# Mutating an antibody Fv against a Deinococcus sigma-70 region 2 protein

The target was an RNA polymerase sigma-70 region 2 domain-containing protein from Deinococcus.

Target sequence: MIPTAIPSPCEEALRGLAAGQDDLRRCIETLTPMLFALAHRLHLPEERREAAVGDALSDIRQHCGQWPRTQLPAQVWVLAVARRRFLSSSAA

Starting Fv, with VH and VL each numbered sequentially: VH: EVQLVQSGAEVKKPGESLKISCKGSGYIFIAYFIGWVRQMPGKGLEWMGIIILIFNETRYSPSFQGQVTISADKSISTAYLQWSSLKASDTAMYYCARFDLEISGIIYADYWGQGTLVTVSS VL: QSVLTQPPSVSGAPGQRVTISCTGSSSNIGIDNDVHWYQQLPGTAPKLLIYGNNKRPSGVPDRFSGSKSGTSASLAITGLQSEDEADYYCQSTRRRSLRVVFGGGTKLTVL

Co-folded model of the target and the binder:
């Protein structure tokens, strides 16, 4: 169980997607600003950010059913997905 | 090459403050977690806490909650471990380690600093 | 008292196979918790040896292997060499709280 107060918008979006109760539009509106902020903080080149954020959203959609079993906090799990996507092309 | 370089050994008296450092290089510092591990003389490894650098959030072991402060300065790729008032029982080797995270949820330390020996005695 | 239980020591002759156990509860070593192993040579920092139960990072010889079954994990070392004399630690993570847990450590002596 996540210890603390009010669920974040990130947590609410993932819970809805995992339960099959939300559409893609709500997920995009909630997660996209977070993903762009992560791309910026992780120094992804500006010209690659839109495509990478789209790929990360697709990965989240594909894997969100697995997120509850990880027991990770929602934003930590989103970081793991985004980092894997955003840093994979810079690996040697 | 990934490296974690820690500040040098410290000899202190009880009641003094101390801040030791861990500088990461060769990777994107804020993309990973930094954990601190204590090893008392002749004893095993004890996890003290971890900082999630990109969110600037910390998680402490219950044994160390309120006893130390973990922080970071992202502009210089450096994490810190800090005591406000040292005790003789704080005499130990202190390691920082970079913790990796996979989407499956596994968390492990893939690179370690060389250690900082802290000696607290009258 | 460590949450993950390791034997305090093990020994073996050069060329032999040794195993080091790591036993926990279902909340520390279970279906959803992976076990990692670290080697600490005398006077040095720990080094990652095995992660995700059985994966070796680059540079670790294949004579080191790991496995997990139920609430126990095992590190196996074959072809034992004198430089394997070290302390070995297992580690798991309570994911919900991001709490890292180490075993008490096992001293390996090469006879």
């Amino acid at each position: 169980m996540i210890p603390t107060a009010i669920p974040s918008p990130c947590e609410e979006a993932l819970r809805g997607l995992a339960a099959g109760q939300d559409d893609l539009r709500r997920c995009i509106e909630t997660l996209t600003p977070m993903l762009f902020a992560l791309a910026h903080r992780l120094h992804l080149p500006e010209e690659r950010r839109e495509a990478a954020v789209g790929d990360a959203l697709s990965d989240i959609r594909q894997h969100c059913g697995q997120w509850p079993r990880t027991q990770l906090p929602a934003q930590v799990w989103v970081l793991a997905v985004a980092r894997r996507r955003f840093l994979s092309s810079s690996a040697a | 090459e990934v490296q974690l370089v820690q500040s040098g050994a410290e000899v202190k008296k009880p009641g003094e403050s101390l801040k030791i450092s861990c500088k990461g290089s060769g990777y994107i510092f804020i993309a990973y977690f930094i954990g601190w591990v204590r090893q008392m003389p002749g004893k095993g490894l004890e996890w003290m806490g971890i900082i999630i650098l990109i969110f600037n959030e910390t998680r402490y072991s219950p044994s160390f909650q309120g006893q130390v402060t973990i922080s970071a300065d992202k502009s210089i790729s450096t994490a810190y471990l800090q005591w406000s008032s040292l005790k003789a029982s704080d005499t130990a080797m202190y390691y920082c380690a970079r913790f990796d995270l996979e989407i499956s949820g596994i968390i492990y330390a893939d690179y370690w600093g060389q250690g900082t020996l802290v000696t607290v005695s009258s | 008292q460590s949450v993950l239980t390791q034997p305090p020591s093990v020994s073996g002759a050069p060329g032999q196979r040794v195993t080091i156990s790591c036993t926990g509860s279902s909340s520390n070593i279970g279906i959803d918790n992976d076990v990692h192993w670290y080697q600490q040579l005398p006077g040095t920092a720990p080094k990652l040896l095995i992660y995700g139960n059985n994966k070796r990072p680059s540079g670790v010889p294949d004579r080191f292997s790991g496995s997990k079954s139920g609430t126990s994990a095992s590190l196996a070392i074959t072809g034992l060499q004198s430089e394997d004399e070290a302390d070995y630690y297992c580690q798991s993570t309570r994911r919900r709280s991001l709490r890292v847990v180490f075993g008490g450590g096992t001293k390996l002596t090469v006879l």

The structures and the effect of every mutation were inferred from computer predictions, not measured.

## VH Leu101→Glu

VH Leu101→Glu scored far below the starting design, which remained the parent sequence for the next mutant. In CDR-H3, the leucine had rested against the target's Leu72, Val76 and Ala80, while its backbone formed a hydrogen bond with target Arg83. With glutamate there, the Fv could not be placed reliably on the target. A charged carboxylate is costly to pull out of water, and those nonpolar neighbors probably offered nothing in return.

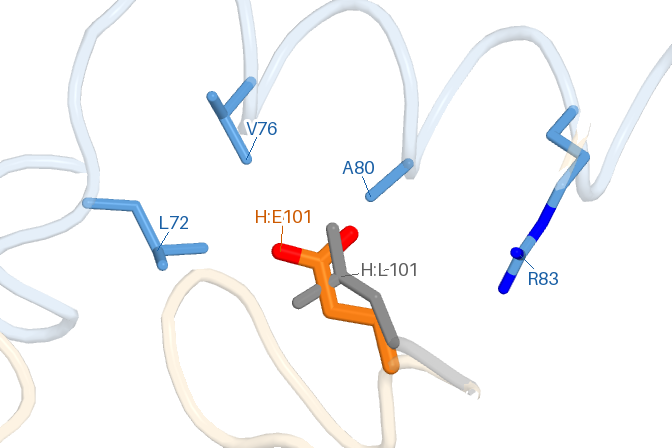
VH Leu101→Glu overlaid on the parent's pose beside target Leu72, Val76, Ala80 and Arg83, with the old side chain in gray, the new one in orange and the target in blue. Dashes in these pictures mark polar contacts in a single prediction; the discussion ignores those that don't recur across predictions.

## VH Leu101→Val

VH Leu101→Val was predicted to improve binding. Valine kept the contacts with target Leu72 and Val76 and the backbone hydrogen bond to Arg83, although it no longer reached Ala80. Further along the loop, VH Ile107 came to rest on target Leu72. A shorter side chain that was still nonpolar may have let the loop settle more comfortably against this patch. The mutant became the parent sequence.

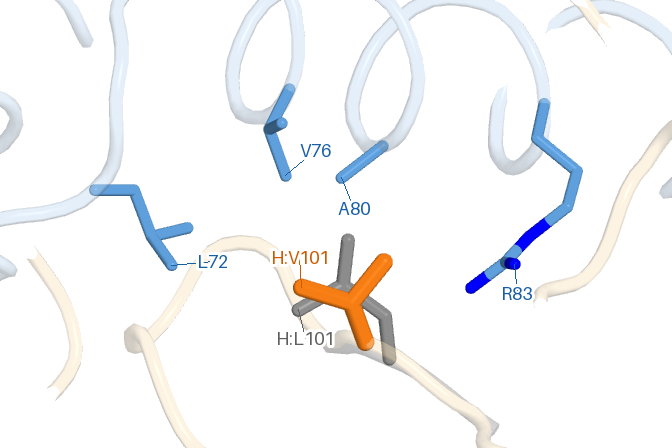
VH Leu101→Val with target Leu72, Val76, Ala80 and Arg83.

## VL Gly30→Arg

With VL Gly30→Arg, computed binding went up. The glycine in CDR-L1 had made no consistent contact with the target, and the arginine only grazed the target's Gln71. So faint a contact did not explain the gain, though replacing a flexible glycine could have influenced the loop's shape. The arginine was carried forward alongside VH Val101.

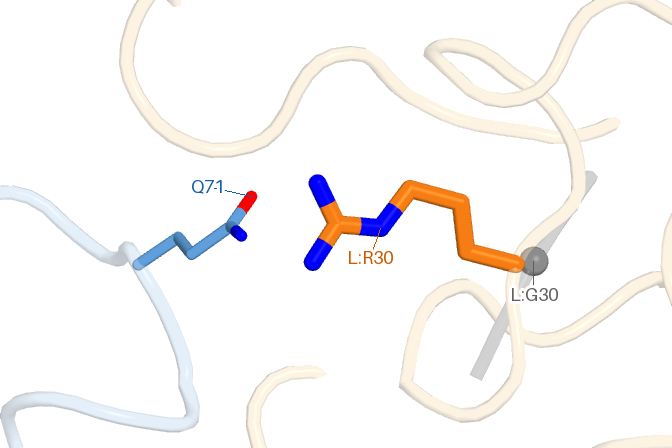
VL Gly30→Arg near target Gln71.

## VH Leu53→Val

Predicted binding was reduced by VH Leu53→Val. Neither residue at this CDR-H2 position made lasting contact with the target, and the one change elsewhere was an added contact between VH Ile103 and target Arg84. The contacts therefore left the loss unexplained. Leucine may have helped support its own loop, and it stayed in the parent sequence.

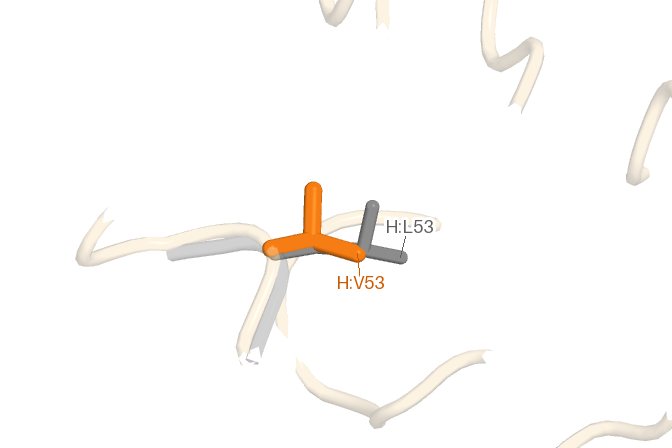
VH Leu53→Val, with no target residue close enough to be drawn.

## VH Tyr32→Gln

VH Tyr32→Gln left predicted binding essentially unchanged. The CDR-H1 tyrosine had lain against the target's Arg83, whereas glutamine formed a hydrogen bond with it. Meanwhile, VH Val101 lost its contact with target Val76. An arginine offers both a flat surface and hydrogen bond donors, so one kind of interaction may have roughly paid for the other. The mutation was not kept.

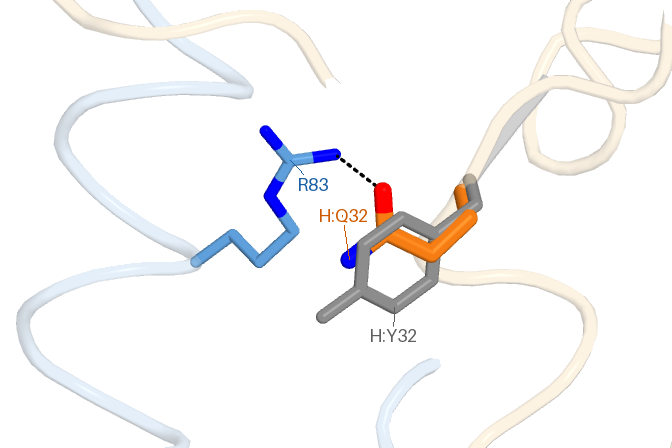
VH Tyr32→Gln beside target Arg83.

## VH Tyr32→Lys

Computed binding went down sharply with VH Tyr32→Lys. In place of the ring lying against target Arg83, lysine brought a positive charge close to that positively charged residue. The contact between VH Val101 and target Val76 also disappeared, but the glutamine mutant had lost it without a net penalty. That made charge repulsion the likelier cause, and tyrosine was retained.

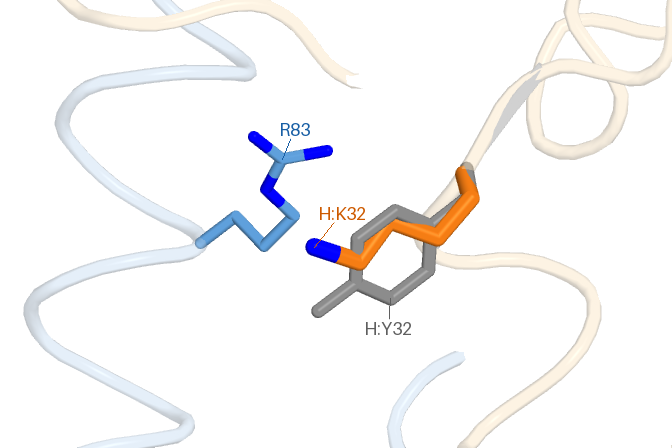
VH Tyr32→Lys beside target Arg83.

## VH Ile103→Leu + VL Arg95→Tyr

The double mutant VH Ile103→Leu + VL Arg95→Tyr scored far below the parent sequence. In CDR-H3, leucine preserved the isoleucine's backbone hydrogen bond to target Trp77 and its contacts with Ala80 and Val81, and it also reached the target's Arg84. In CDR-L3, tyrosine still leaned on target Gln71 but lacked the hydrogen bond that arginine had made to the backbone of target Thr70. The neighboring VL Arg96 lost its backbone hydrogen bond with Gln71 as well.

The loss of these polar links to the target's loop was a plausible cause, but neither mutation was tested alone, so the blame could not be assigned. Both were dropped.

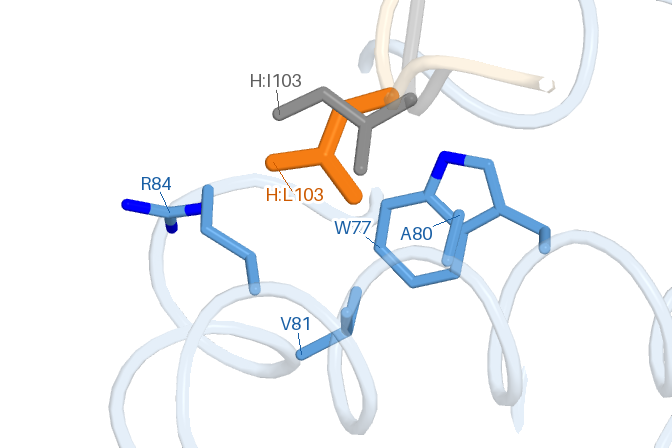
VH Ile103→Leu with target Trp77, Ala80, Val81 and Arg84.

## VH Tyr32→Phe

VH Tyr32→Phe scored about level with the parent sequence. Phenylalanine is tyrosine without the hydroxyl, and its ring likewise lay against target Arg83. The hydroxyl thus seemed to contribute little. Taken with the glutamine and lysine mutants, this suggested that the position accepted a range of neutral partners for the arginine. The parent kept its tyrosine.

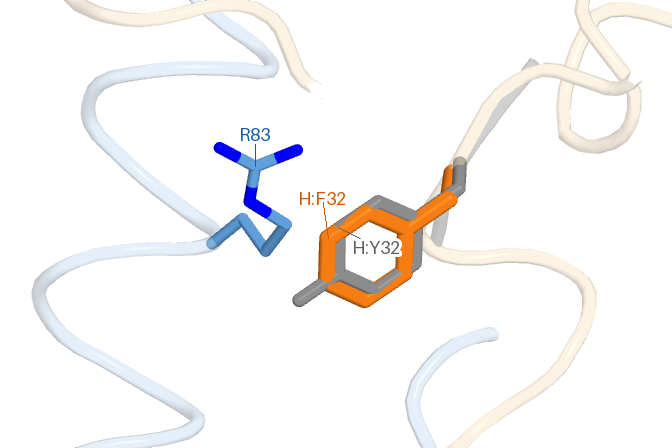
VH Tyr32→Phe beside target Arg83.

## VL Arg96→Ser

Predicted binding was about the same after VL Arg96→Ser. This CDR-L3 residue met the target's Gln71 through a hydrogen bond between their backbones, and serine preserved it. Because such a bond uses no side-chain atoms, it can survive a large change in size and charge, which probably explained the tolerance. The serine was not carried forward.

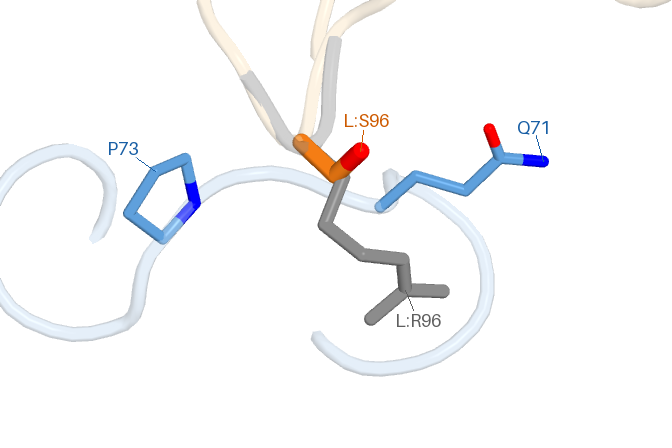
VL Arg96→Ser with target Gln71 and Pro73.

## VH Val101→Lys

VH Val101→Lys was predicted to impair binding severely. Valine had sat against the target's Leu72 and Val76, with its backbone bonded to Arg83, but the lysine mutant yielded no trustworthy arrangement of the complex. Both a negative and a positive residue had now fared badly here, suggesting that this hydrophobic patch disfavored charge of either sign. Valine stayed.

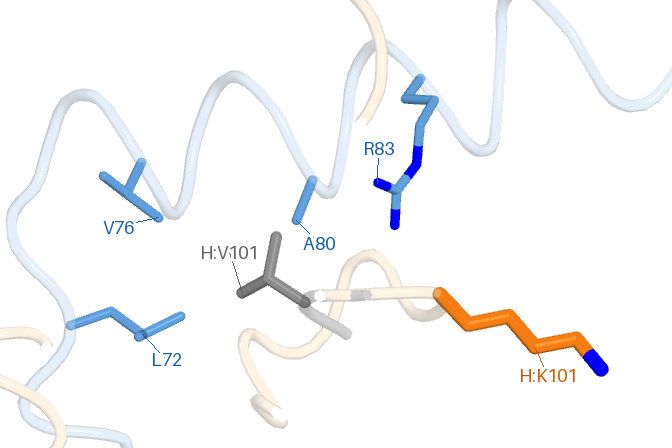
VH Val101→Lys overlaid on the parent's pose, with target Leu72, Val76, Ala80 and Arg83.

## VH Glu102→Asn

With VH Glu102→Asn, computed binding went down. Both residues at this CDR-H3 position only brushed the target's Leu72 and Ala80, so direct contacts did not account for the difference. Glutamate's negative charge might have helped at longer range, given the arginines on this face of the target. The parent sequence was left as it was.

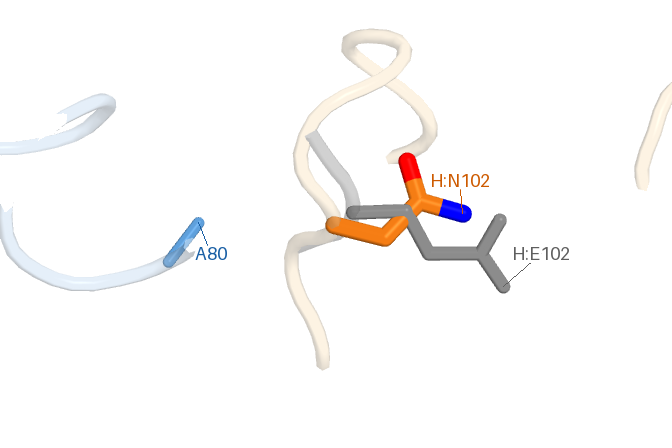
VH Glu102→Asn near target Ala80.

## VH Ile54→Phe + VH Phe55→Leu

Together, VH Ile54→Phe + VH Phe55→Leu made no clear difference to predicted binding. The pair effectively moved an aromatic ring one place along CDR-H2. At VH position 54, phenylalanine kept contact with the target's Leu38, Arg41 and Leu79 and added Met34 and Ala37, but gave up Leu42 and the backbone hydrogen bond to Arg41. At VH position 55, leucine retained target Gln75 while losing Met34 and Leu79.

Elsewhere, VH Ile103 picked up target Arg84 and VH Val101 lost Val76. The relocated ring may have covered enough of the same hydrophobic surface to offset the losses. Neither mutation was adopted.

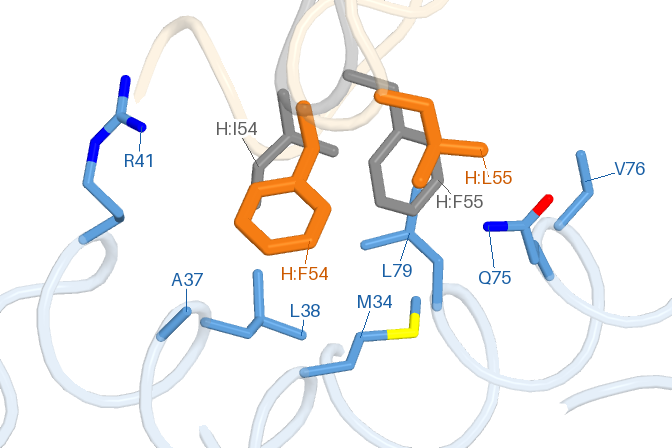
VH Ile54→Phe + VH Phe55→Leu with target Met34, Ala37, Leu38, Arg41, Gln75, Val76 and Leu79.

## VH Ser104→Pro

Predicted binding was greatly reduced by VH Ser104→Pro. The serine had made only glancing contact with target Thr70, yet the mutant had no dependable docked position. Proline restricts the backbone and removes its amide hydrogen, so it may have distorted CDR-H3 right beside VH Ile103, whose backbone bonded to the target's Trp77. Serine was retained.

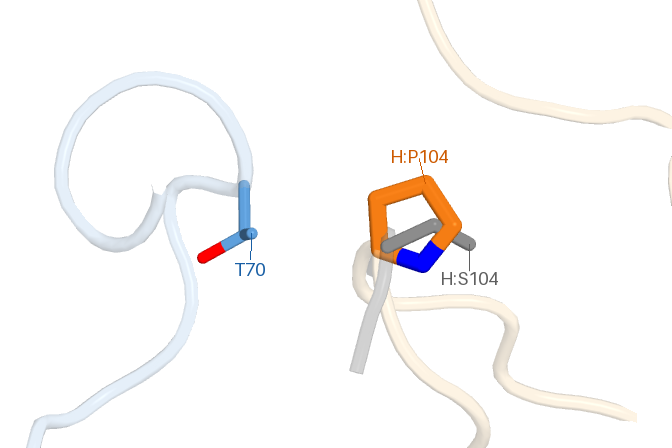
VH Ser104→Pro near target Thr70.

## VH Ile28→Leu + VH Gly105→Leu

VH Ile28→Leu + VH Gly105→Leu scored far below the parent sequence. The CDR-H1 isoleucine had rested on the target's Leu87, while the CDR-H3 glycine had skimmed its Thr70 and Leu72. The mutant complex was too uncertain for new contacts to be read. A leucine might have crowded the space beside the glycine or changed the loop's turn, but the altered branching at VH position 28 could also have mattered. The pair was discarded.

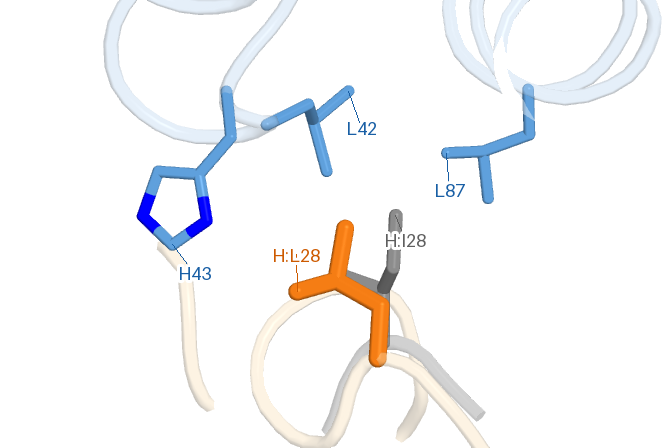
VH Ile28→Leu with target Leu42, His43 and Leu87.

## VH Ala31→Asp

Computed binding went down steeply with VH Ala31→Asp. Like the alanine, this CDR-H1 aspartate touched target Arg83 and bonded to it through the backbone, but no salt bridge appeared despite the opposite charges. In addition, VH Ile54 lost its backbone hydrogen bond to target Arg41. The larger, charged side chain may have fitted poorly near the target's Leu42 and Leu87 and disturbed the adjacent loop. Alanine remained in the parent sequence.

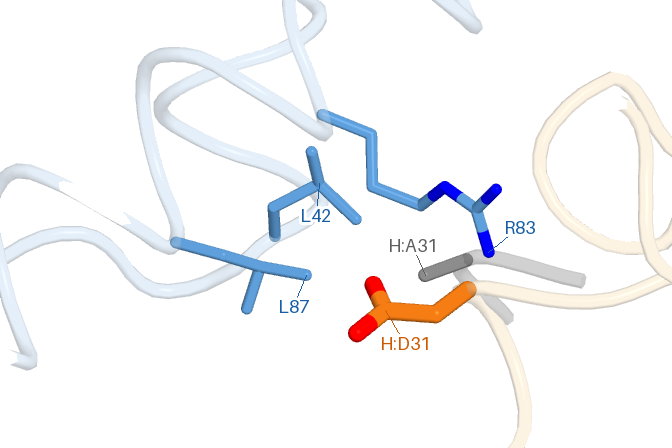
VH Ala31→Asp with target Leu42, Arg83 and Leu87.

## VH Phe55→Asp

VH Phe55→Asp was predicted to impair binding by a wide margin. Phenylalanine had covered the target's Met34, Gln75 and Leu79, whereas aspartate made only a hydrogen bond to Gln75. VH Ile54 also lost touch with target Leu42, although VL Arg95 gained a contact with target Leu72. A new hydrogen bond was apparently poor compensation for removing the ring and placing a charge beside nonpolar residues. The mutation was rejected.

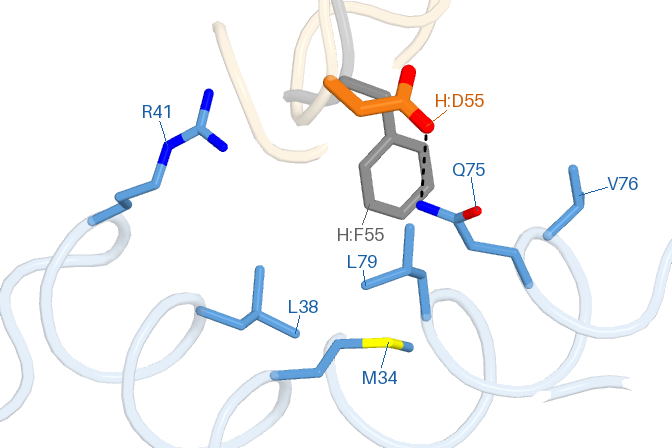
VH Phe55→Asp with target Met34, Leu38, Arg41, Gln75, Val76 and Leu79.

## VH Ile30→Val + VH Phe55→Tyr

VH Ile30→Val + VH Phe55→Tyr scored above the parent sequence. In CDR-H1, isoleucine had pressed against target Arg41, which the shorter valine scarcely reached. In CDR-H2, tyrosine kept the ring's contacts with the target's Met34, Gln75 and Leu79, added Leu38 and formed a hydrogen bond to the backbone of Gln75. VH Glu57 gained a hydrogen bond to that same glutamine.

Adding a polar link while preserving the hydrophobic contacts was a plausible source of the gain, but the two mutations were not separated, so neither could take the credit. Both were kept.

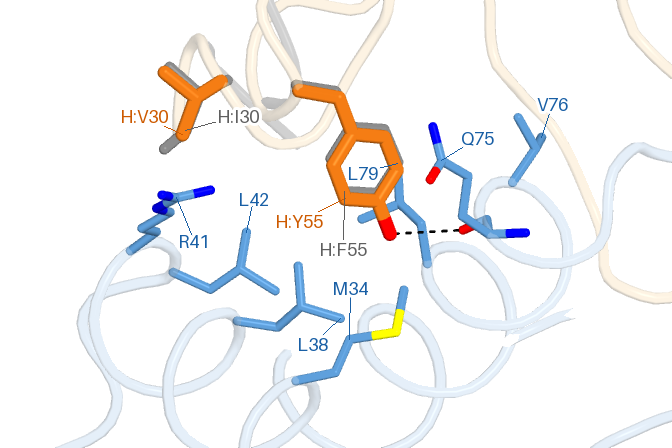
VH Ile30→Val + VH Phe55→Tyr with target Met34, Leu38, Arg41, Leu42, Gln75, Val76 and Leu79.

## The resulting design

The best design combined VH Ile30→Val + VH Phe55→Tyr + VH Leu101→Val + VL Gly30→Arg. It scored far above the starting Fv, and its interface was predicted with confidence, although whether it really binds remained unknown.

Final sequence: VH: EVQLVQSGAEVKKPGESLKISCKGSGYIFVAYFIGWVRQMPGKGLEWMGIIILIYNETRYSPSFQGQVTISADKSISTAYLQWSSLKASDTAMYYCARFDVEISGIIYADYWGQGTLVTVSS VL: QSVLTQPPSVSGAPGQRVTISCTGSSSNIRIDNDVHWYQQLPGTAPKLLIYGNNKRPSGVPDRFSGSKSGTSASLAITGLQSEDEADYYCQSTRRRSLRVVFGGGTKLTVL

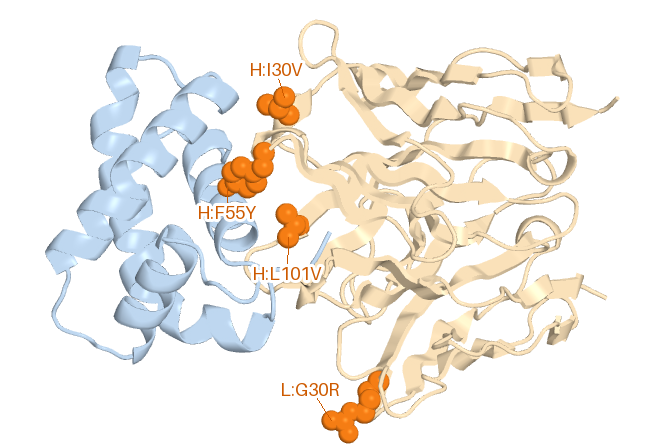
The whole final complex, with the target in pale blue, the Fv in pale orange and the side chains that differ from the start as orange spheres.

## What this target wants from a binder

The predictions favored nonpolar side chains on two neighboring patches. On one, CDR-H3 placed VH Val101 against the target's Leu72 and Val76, VH Ile107 against Leu72, and VH Ile103 against Ala80, Val81 and Arg84. VH Phe33 and VL Leu98 also met target Val76. At VH position 101, compact valine was preferred to leucine.

On the other patch, VH Ile54 and Tyr55 covered the helical surface formed by the target's Met34, Leu38, Leu42 and Leu79, with VH Ile28 reaching Leu42 and Leu87. The predictions favored hydrophobic bulk at VH positions 54 and 55. The best design paired this with hydrogen bonds from VH Tyr55 and Glu57 to target Gln75.

The main polar anchor in the models was the target's Arg83, held by a salt bridge from VH Asp100 and by the backbones of VH Ala31 and Val101. Beside it, small alanine was strongly favored over aspartate at VH position 31, and neutral tyrosine, phenylalanine or glutamine suited VH position 32. Further hydrogen bonds involving backbone atoms tied VH Ile54 to target Arg41, VH Ile103 to target Trp77, and VL Arg95 and Arg96 to target Thr70 and Gln71. Serine served about as well at VL position 96.

The predictions argued against either charge at VH position 101, aspartate at VH positions 31 and 55, lysine at VH position 32 and proline at VH position 104. They also favored keeping VL Arg30, VH Leu53 and VH Glu102, each of which mattered despite making little or no contact with the target.